# Nanobody substitutions against a halobacterial output domain

The target is a halobacterial output domain-containing protein from Natrialbaceae.

Target sequence: MDDCSTYSESVHHHYDWATTEPSMAIIGAIASLEEVTPADLSTTLDNTLYDYVDPEALDALVTADSRLVISFSIADYGVRITEDGLTIRYD

Starting nanobody, numbered sequentially rather than by an antibody scheme: EVQLVESGGGLVQAGESLRLSCAASGSISSFDVFGWYRQPPGKQREGVAAISKRRIPLYAESVKGRFAISKANAKNTVYLQMNSLRPEDTAVYYCKVSNRGDSYWGQGTQVTVSS

Predicted structure:
Amino acid sequence: MDDCSTYSESVHHHYDWATTEPSMAIIGAIASLEEVTPADLSTTLDNTLYDYVDPEALDALVTADSRLVISFSIADYGVRITEDGLTIRYD
Amino acid sequence: EVQLVESGGGLVQAGESLRLSCAASGSISSFDVFGWYRQPPGKQREGVAAISKRRIPLYAESVKGRFAISKANAKNTVYLQMNSLRPEDTAVYYCKVSNRGDSYWGQGTQVTVSS
Repeated sequence: MDDCSTYSESVHHHYDWATTEPSMAIIGAIASLEEVTPADLSTTLDNTLYDYVDPEALDALVTADSRLVISFSIADYGVRITEDGLTIRYD
Repeated sequence: EVQLVESGGGLVQAGESLRLSCAASGSISSFDVFGWYRQPPGKQREGVAAISKRRIPLYAESVKGRFAISKANAKNTVYLQMNSLRPEDTAVYYCKVSNRGDSYWGQGTQVTVSS
């Protein structure tokens, strides 16, 4: 890992949006990158999510039955959601 | 019981604008999220935009920067402003309201964008 020339690292995960909420998937993926548990992140990240994206609107719009691509930033992370999963990039 | 009535659809040329309205009636005070969805001809219904009482809108990438969702609470009405329309925006547009256990759909309004 090169710490001075590369700021992009990514985690790609497949999800079934019928069984997993996108907001919780994002919390889990960021917690993995921060090397903490999702529980430690969940309340603080919920406040951070409201600064960048509405988790209620996100969970309602992303469904197993829909086709869509959504991108946004949470702090230094770029988040991209598709019908079959998500990708998080550290900027 | 909740009813949603969409209006404002029609036939327009590429590059033009339309504004859709979704008037909600009935017992809607318990619903937290309002959304617009569309079903293109022969395709699966897809999400377009959503907004909750926190009023930070969310958009699909295909419409971001061109469409704007807004909500007028006093009128129980949700709007979708659609600018720079393209032929691929042709679809039946549906309004949806939802909370933790329930959702209701409108009957849909046709939007047709010709080249």

Every structure and binding outcome here was computed, not measured in an experiment.

## Design 1: V33M

The binder's V33, in CDR1, rested against E56, A57 and A60 on a target helix. With methionine there, predicted affinity decreased sharply, and the complex could not be modelled reliably. The longer side chain probably needed more room than was available so close to the helix.

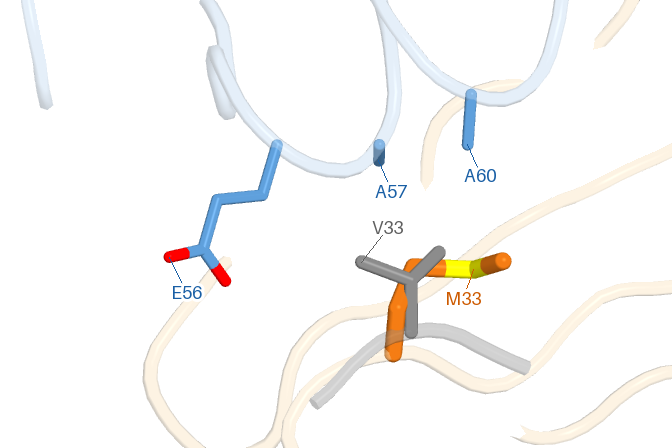
V33M beside target E56, A57 and A60, with the old side chain in gray, the new one in orange and target residues in blue. Here and below, any dashes link polar atoms that lie close in one sampled model; the text goes by what most predictions agree on, which may be fewer bonds.

## Design 2: I51V

In CDR2, the binder's I51 only grazed target A57. Shortening it to valine left predicted affinity essentially unchanged. Valine made the same marginal contact, suggesting that the missing methyl group had contributed little. The starting sequence remained the parent.

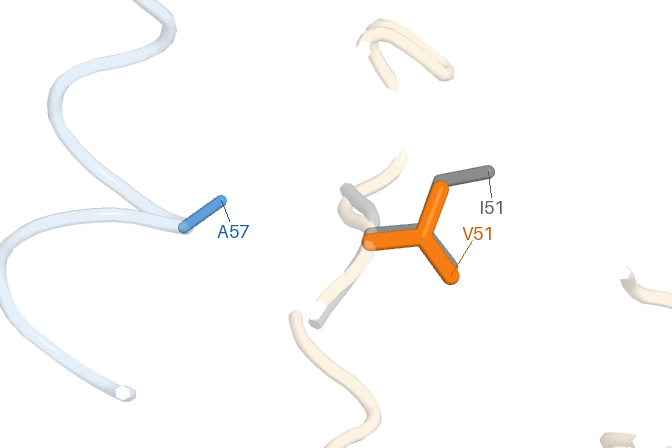
I51V near target A57.

## Design 3: L58M

The binder's L58, also in CDR2, lay on a hydrophobic patch formed by the target's A57, L58, L61 and I70. The methionine variant performed on a par with the parent in silico and was not kept.

Methionine retained target A57 and L58 and reached V53 and F72, but gave up L61 and I70. Binder Y37 also lost its packing against target L61. These gains and losses may have cancelled out.

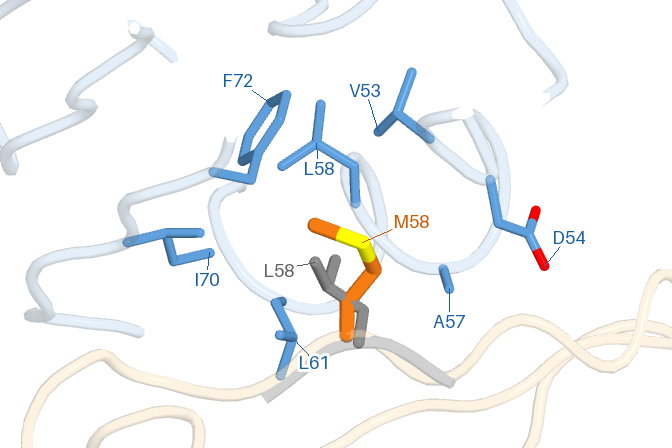
L58M among target V53, A57, L58, L61, I70 and F72.

## Design 4: S52H+R54M

These CDR2 substitutions replaced S52, which hydrogen-bonded to target D54, and R54, which leaned against target Y50 and D54. The design was predicted to bind much more weakly.

No dependable binding arrangement emerged. Swapping a small hydroxyl for a ring and removing a positive charge could each have hurt next to an aspartate, but their effects could not be separated.

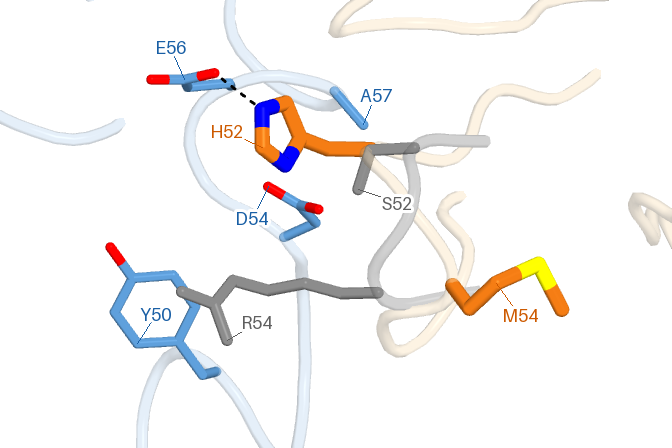
S52H+R54M with target Y50, D54, E56 and A57.

## Design 5: S52V

Here the binder's S52, the hydrogen-bond partner of target D54, was changed alone. Valine underperformed the parent by a wide margin in silico, and its placement on the target was uncertain. Although fairly small, valine has no hydroxyl, so it likely left the carboxylate facing a nonpolar group instead of a donor.

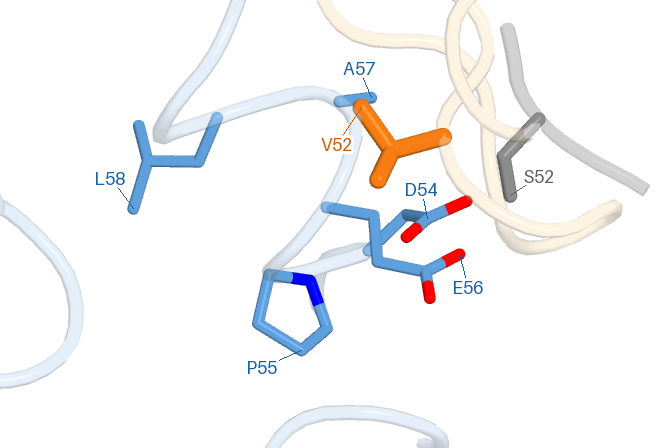
S52V laid onto the parent's pose, near target D54, P55, E56, A57 and L58.

## Design 6: V33I+I56K

Binder V33 contacted target E56, A57 and A60, while I56 in CDR2 brushed target Y50 and D54. The double substitution was expected to bind about as well as the parent and was not carried forward.

Isoleucine kept target E56 and A60 but not A57, and lysine hydrogen-bonded to the backbone of target D51. Position 33 apparently accepted a slightly larger β-branched residue, though one substitution may have offset the other.

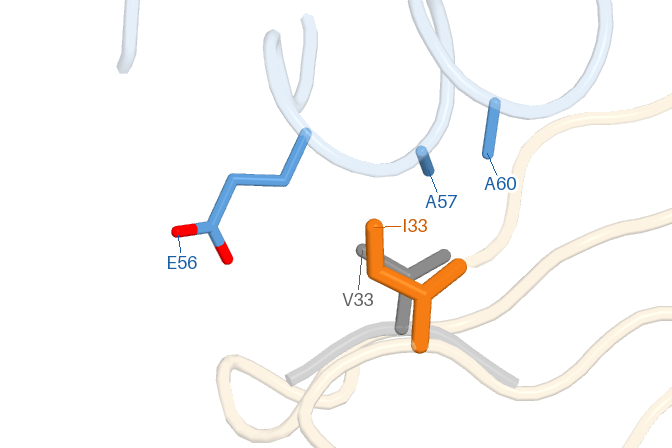
V33I beside target E56, A57 and A60.

## Design 7: A50Y

The methyl group of binder A50, in CDR2, sat against target A57 and L61. Tyrosine was expected to make a far weaker binder, and it yielded no trustworthy model of the complex. Where an alanine already reaches the opposing helix, an aromatic ring would plausibly push the two surfaces apart.

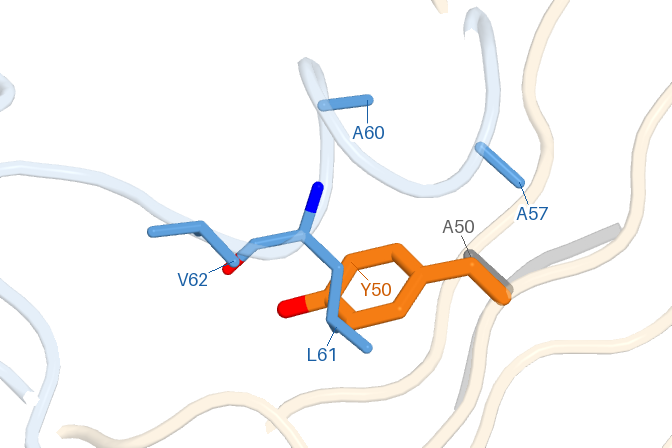
A50Y laid onto the parent's pose, with target A57, A60, L61 and V62.

## Design 8: A50K+S98D

Binder A50, which touched target A57 and L61, became lysine, and S98 in CDR3, just within reach of target A60, became aspartate. Predicted affinity decreased steeply, leaving no credible pose to inspect.

As with tyrosine, crowding at position 50 was a likely cause, here compounded by a charge in a nonpolar spot. The aspartate could also have contributed.

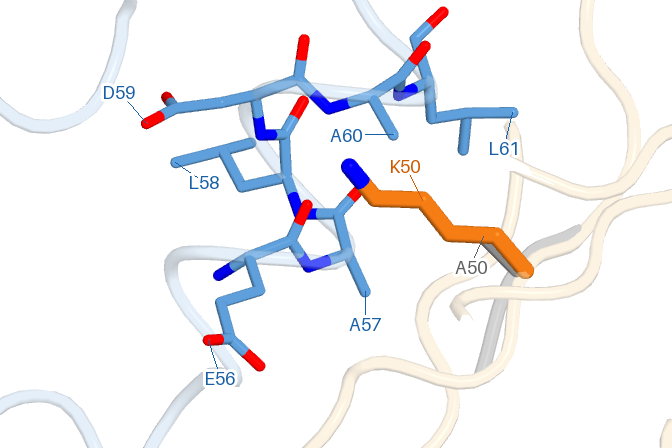
A50K laid onto the parent's pose, near target E56, A57, A60 and L61.

## Design 9: S52D

Aspartate replaced the binder serine that hydrogen-bonded to target D54. This design was predicted to bind far more weakly than the parent, and no convincing complex was obtained. Being polar was evidently not enough: a carboxylate cannot normally donate that hydrogen bond, and it would be repelled by target D54 and nearby E56.

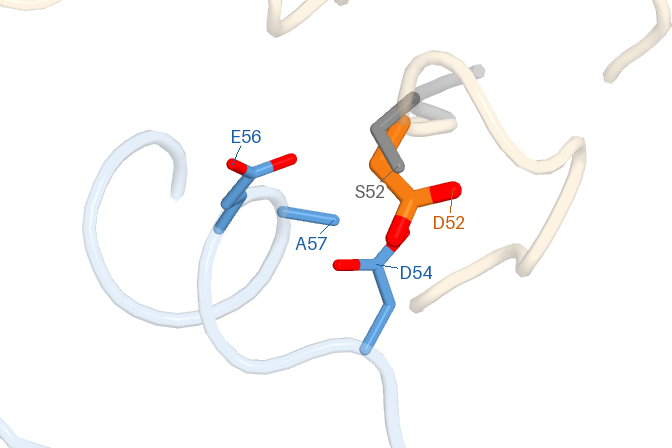
S52D next to target D54, E56 and A57.

## Design 10: I56G+L58V

Binder I56 lightly touched target Y50 and D54, and binder L58 covered the target's A57, L58, L61 and I70. Making both smaller increased predicted affinity, and this design became the parent.

Glycine only skimmed target D54, while valine kept all four hydrophobic partners and added V53. The binder's framework gained contacts too. Y37 hydrogen-bonded to the backbone of target L61 and met T63, and G47 formed a backbone-to-backbone hydrogen bond with target R67. Less bulk in CDR2 may have let the nanobody settle closer, although neither substitution could be credited alone.

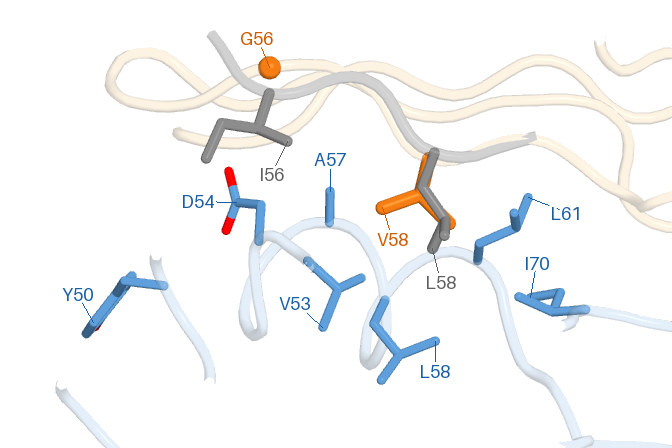
I56G+L58V with target Y50, V53, D54, A57, L58, L61 and I70.

## Design 11: V58M+Y59F

The binder's V58 contacted target V53, A57, L58, L61 and I70, whereas the neighbouring binder Y59 had only a glancing contact with I70. In silico, the pair underperformed the parent badly, and its binding mode was unresolved.

Methionine had been tolerated in design 3, so its size alone was an incomplete explanation. The lost tyrosine hydroxyl, or a poorer fit of methionine in this parent, may have been responsible.

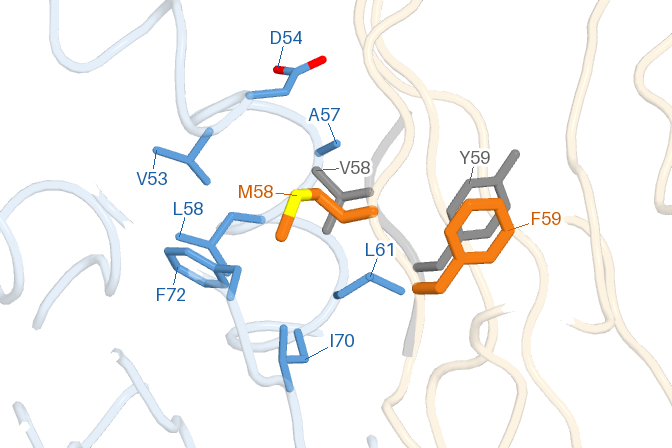
V58M+Y59F near target V53, A57, L58, L61, I70 and F72.

## Design 12: F34M

F34, in the binder's CDR1, had no persistent contact with the target. Replacing it with methionine decreased predicted affinity.

Methionine made no lasting contact either, but binder Y37 lost its hydrogen bond to the target L61 backbone and its contact with T63. The effect was presumably indirect, with the phenylalanine helping to support the nanobody's binding face from within.

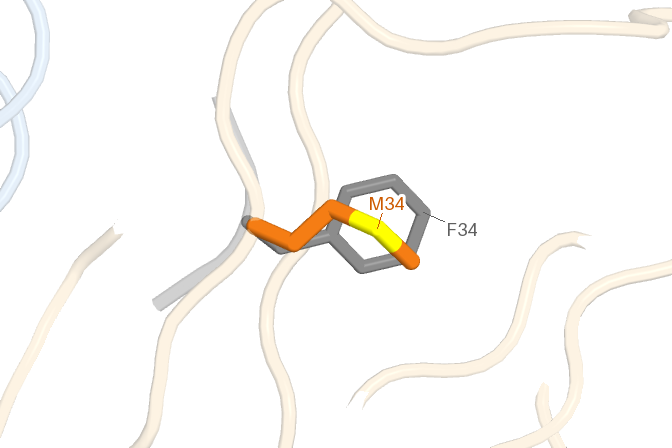
F34M, with no target residue close enough to be drawn.

## Design 13: D32L+G56L

In this parent, binder D32 in CDR1 had no consistent target partner, and binder G56 just reached target D54. With leucine at both positions, the design was predicted to bind more tightly and became the new parent.

Binder L56 settled against target V53, while L32 stayed out of regular contact. Elsewhere, binder Y37 lost target T63 and binder Q44 lost target S66. The new hydrophobic contact was a plausible source of the gain. Removing a negative charge may also have helped, since D32 had been close to target E56 in the starting model.

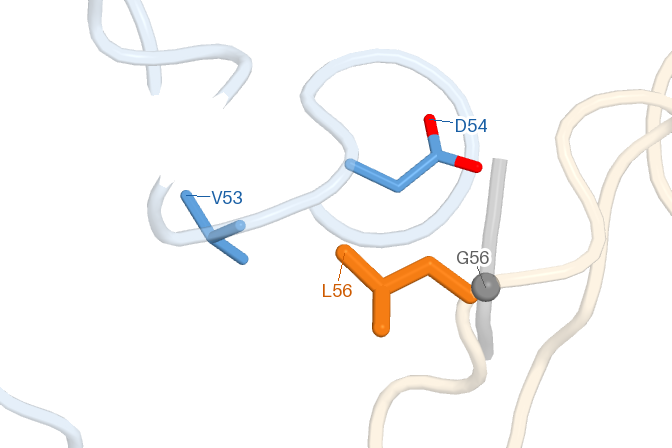
G56L beside target V53 and D54.

## Design 14: S52T+L56G

Binder S52 donated its hydrogen bond to target D54, and binder L56 rested on target V53. After both were substituted, predicted affinity decreased greatly.

Threonine kept the hydrogen bond and fitted against target D54, E56 and A57, but glycine gave up V53 and only brushed D54. Binder Y37 lost its bond to the target L61 backbone and its contact with S66, and binder E46 lost a salt bridge to target R67. Stripping the side chain from position 56 may have loosened the wider interface, though threonine could not be excluded from this design alone.

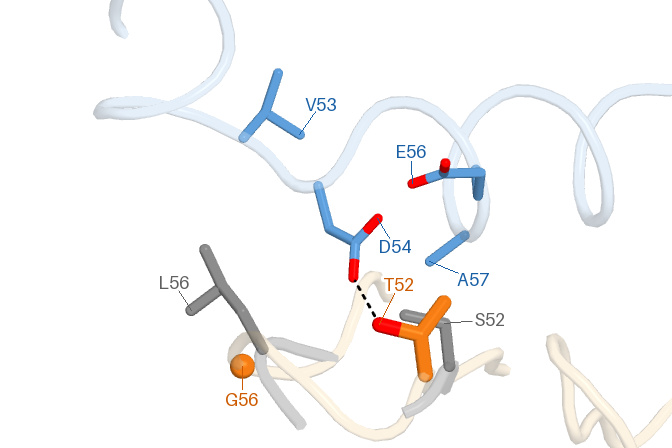
S52T+L56G with target V53, D54, E56 and A57.

## Design 15: S52T

This design changed only S52, the binder's hydroxyl facing target D54, and retained L56. Predicted affinity held roughly steady, so the parent kept its serine.

Threonine again bonded to target D54 and touched E56 and A57, while binder Q44 lost its hydrogen bond to the target D65 backbone. Threonine resembles valine in shape, so the contrast with design 5 pointed to the hydroxyl as the key feature. The result also implicated L56G in design 14, at least when paired with threonine.

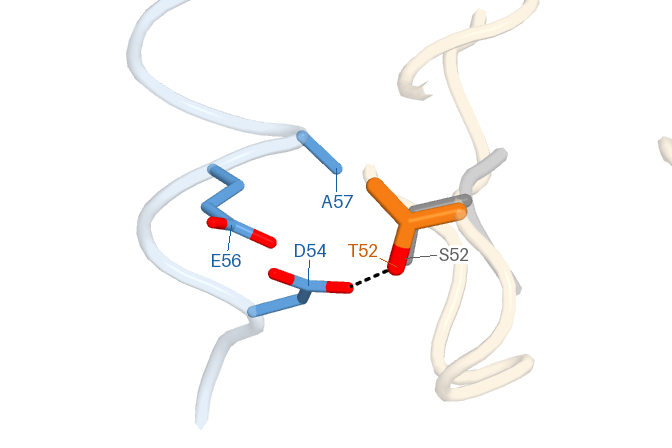
S52T next to target D54, E56 and A57.

## Design 16: S98W

S98, in the binder's CDR3, made only slight contact with target A60. Tryptophan neither outperformed nor underperformed it appreciably in silico and was not retained. The large ring found no stable partner on the target, suggesting that this position lay outside the main interface.

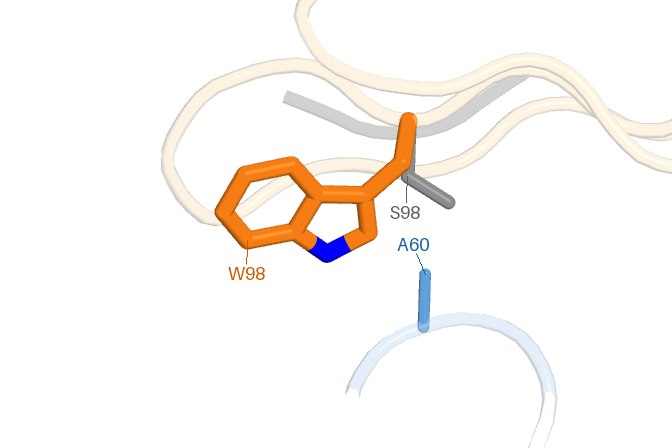
S98W near target A60.

## Design 17: L56F

Binder L56 had been in contact with target V53. With phenylalanine in its place, the design was expected to be a stronger binder, and the substitution was kept.

The ring lay across target D51, Y52, V53 and D54, where a helix runs into a loop. Its broad, flat face probably covered this stretch better than leucine could, enough to outweigh the loss of the salt bridge between binder E46 and target R67.

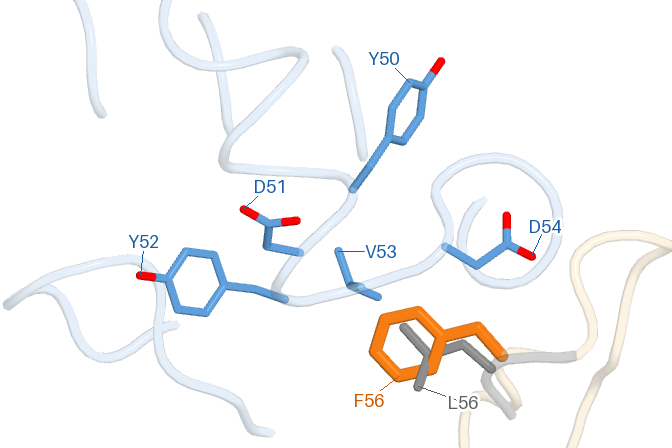
L56F against target Y50, D51, Y52, V53 and D54.

## The best design and what this target wants

Design 17 was the best overall, differing from the start by D32L+I56F+L58V. It was predicted to bind much more tightly than the starting nanobody, although confidence in its modelled interface was only moderate.

Final sequence: EVQLVESGGGLVQAGESLRLSCAASGSISSFLVFGWYRQPPGKQREGVAAISKRRFPVYAESVKGRFAISKANAKNTVYLQMNSLRPEDTAVYYCKVSNRGDSYWGQGTQVTVSS

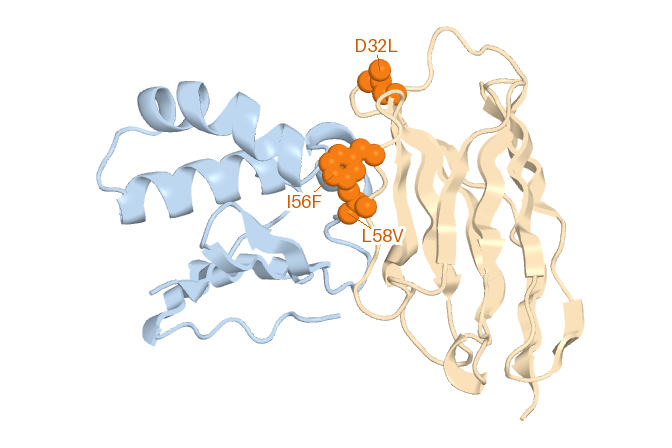
The final complex, with the target in pale blue, the binder in pale orange and side chains that differ from the start as orange spheres.

The predictions favored a close fit to the target helix carrying A57, A60 and L61: alanine at binder position 50, a β-branched residue at 33, and a compact hydrophobe such as valine at 58, reaching toward target I70. Target D54 was best served by a small hydroxyl, serine or threonine, at binder position 52, with binder R54 alongside. Bulk paid off at binder position 56, where phenylalanine covered target D51 to D54.

The framework carried the rest of the modelled interface, and none of those residues was substituted. Binder Y37 bonded to the backbone of target A60 and L61, binder Q44 to G47 engaged the target's D65 and R67, and binder E61 and K64 met target V69 and S71.

The predictions argued against large side chains at binder position 50, methionine at 33 or 34, and valine or aspartate at 52. They also disfavored the pairs S52H+R54M and V58M+Y59F, as well as a return to glycine at 56 alongside threonine at 52.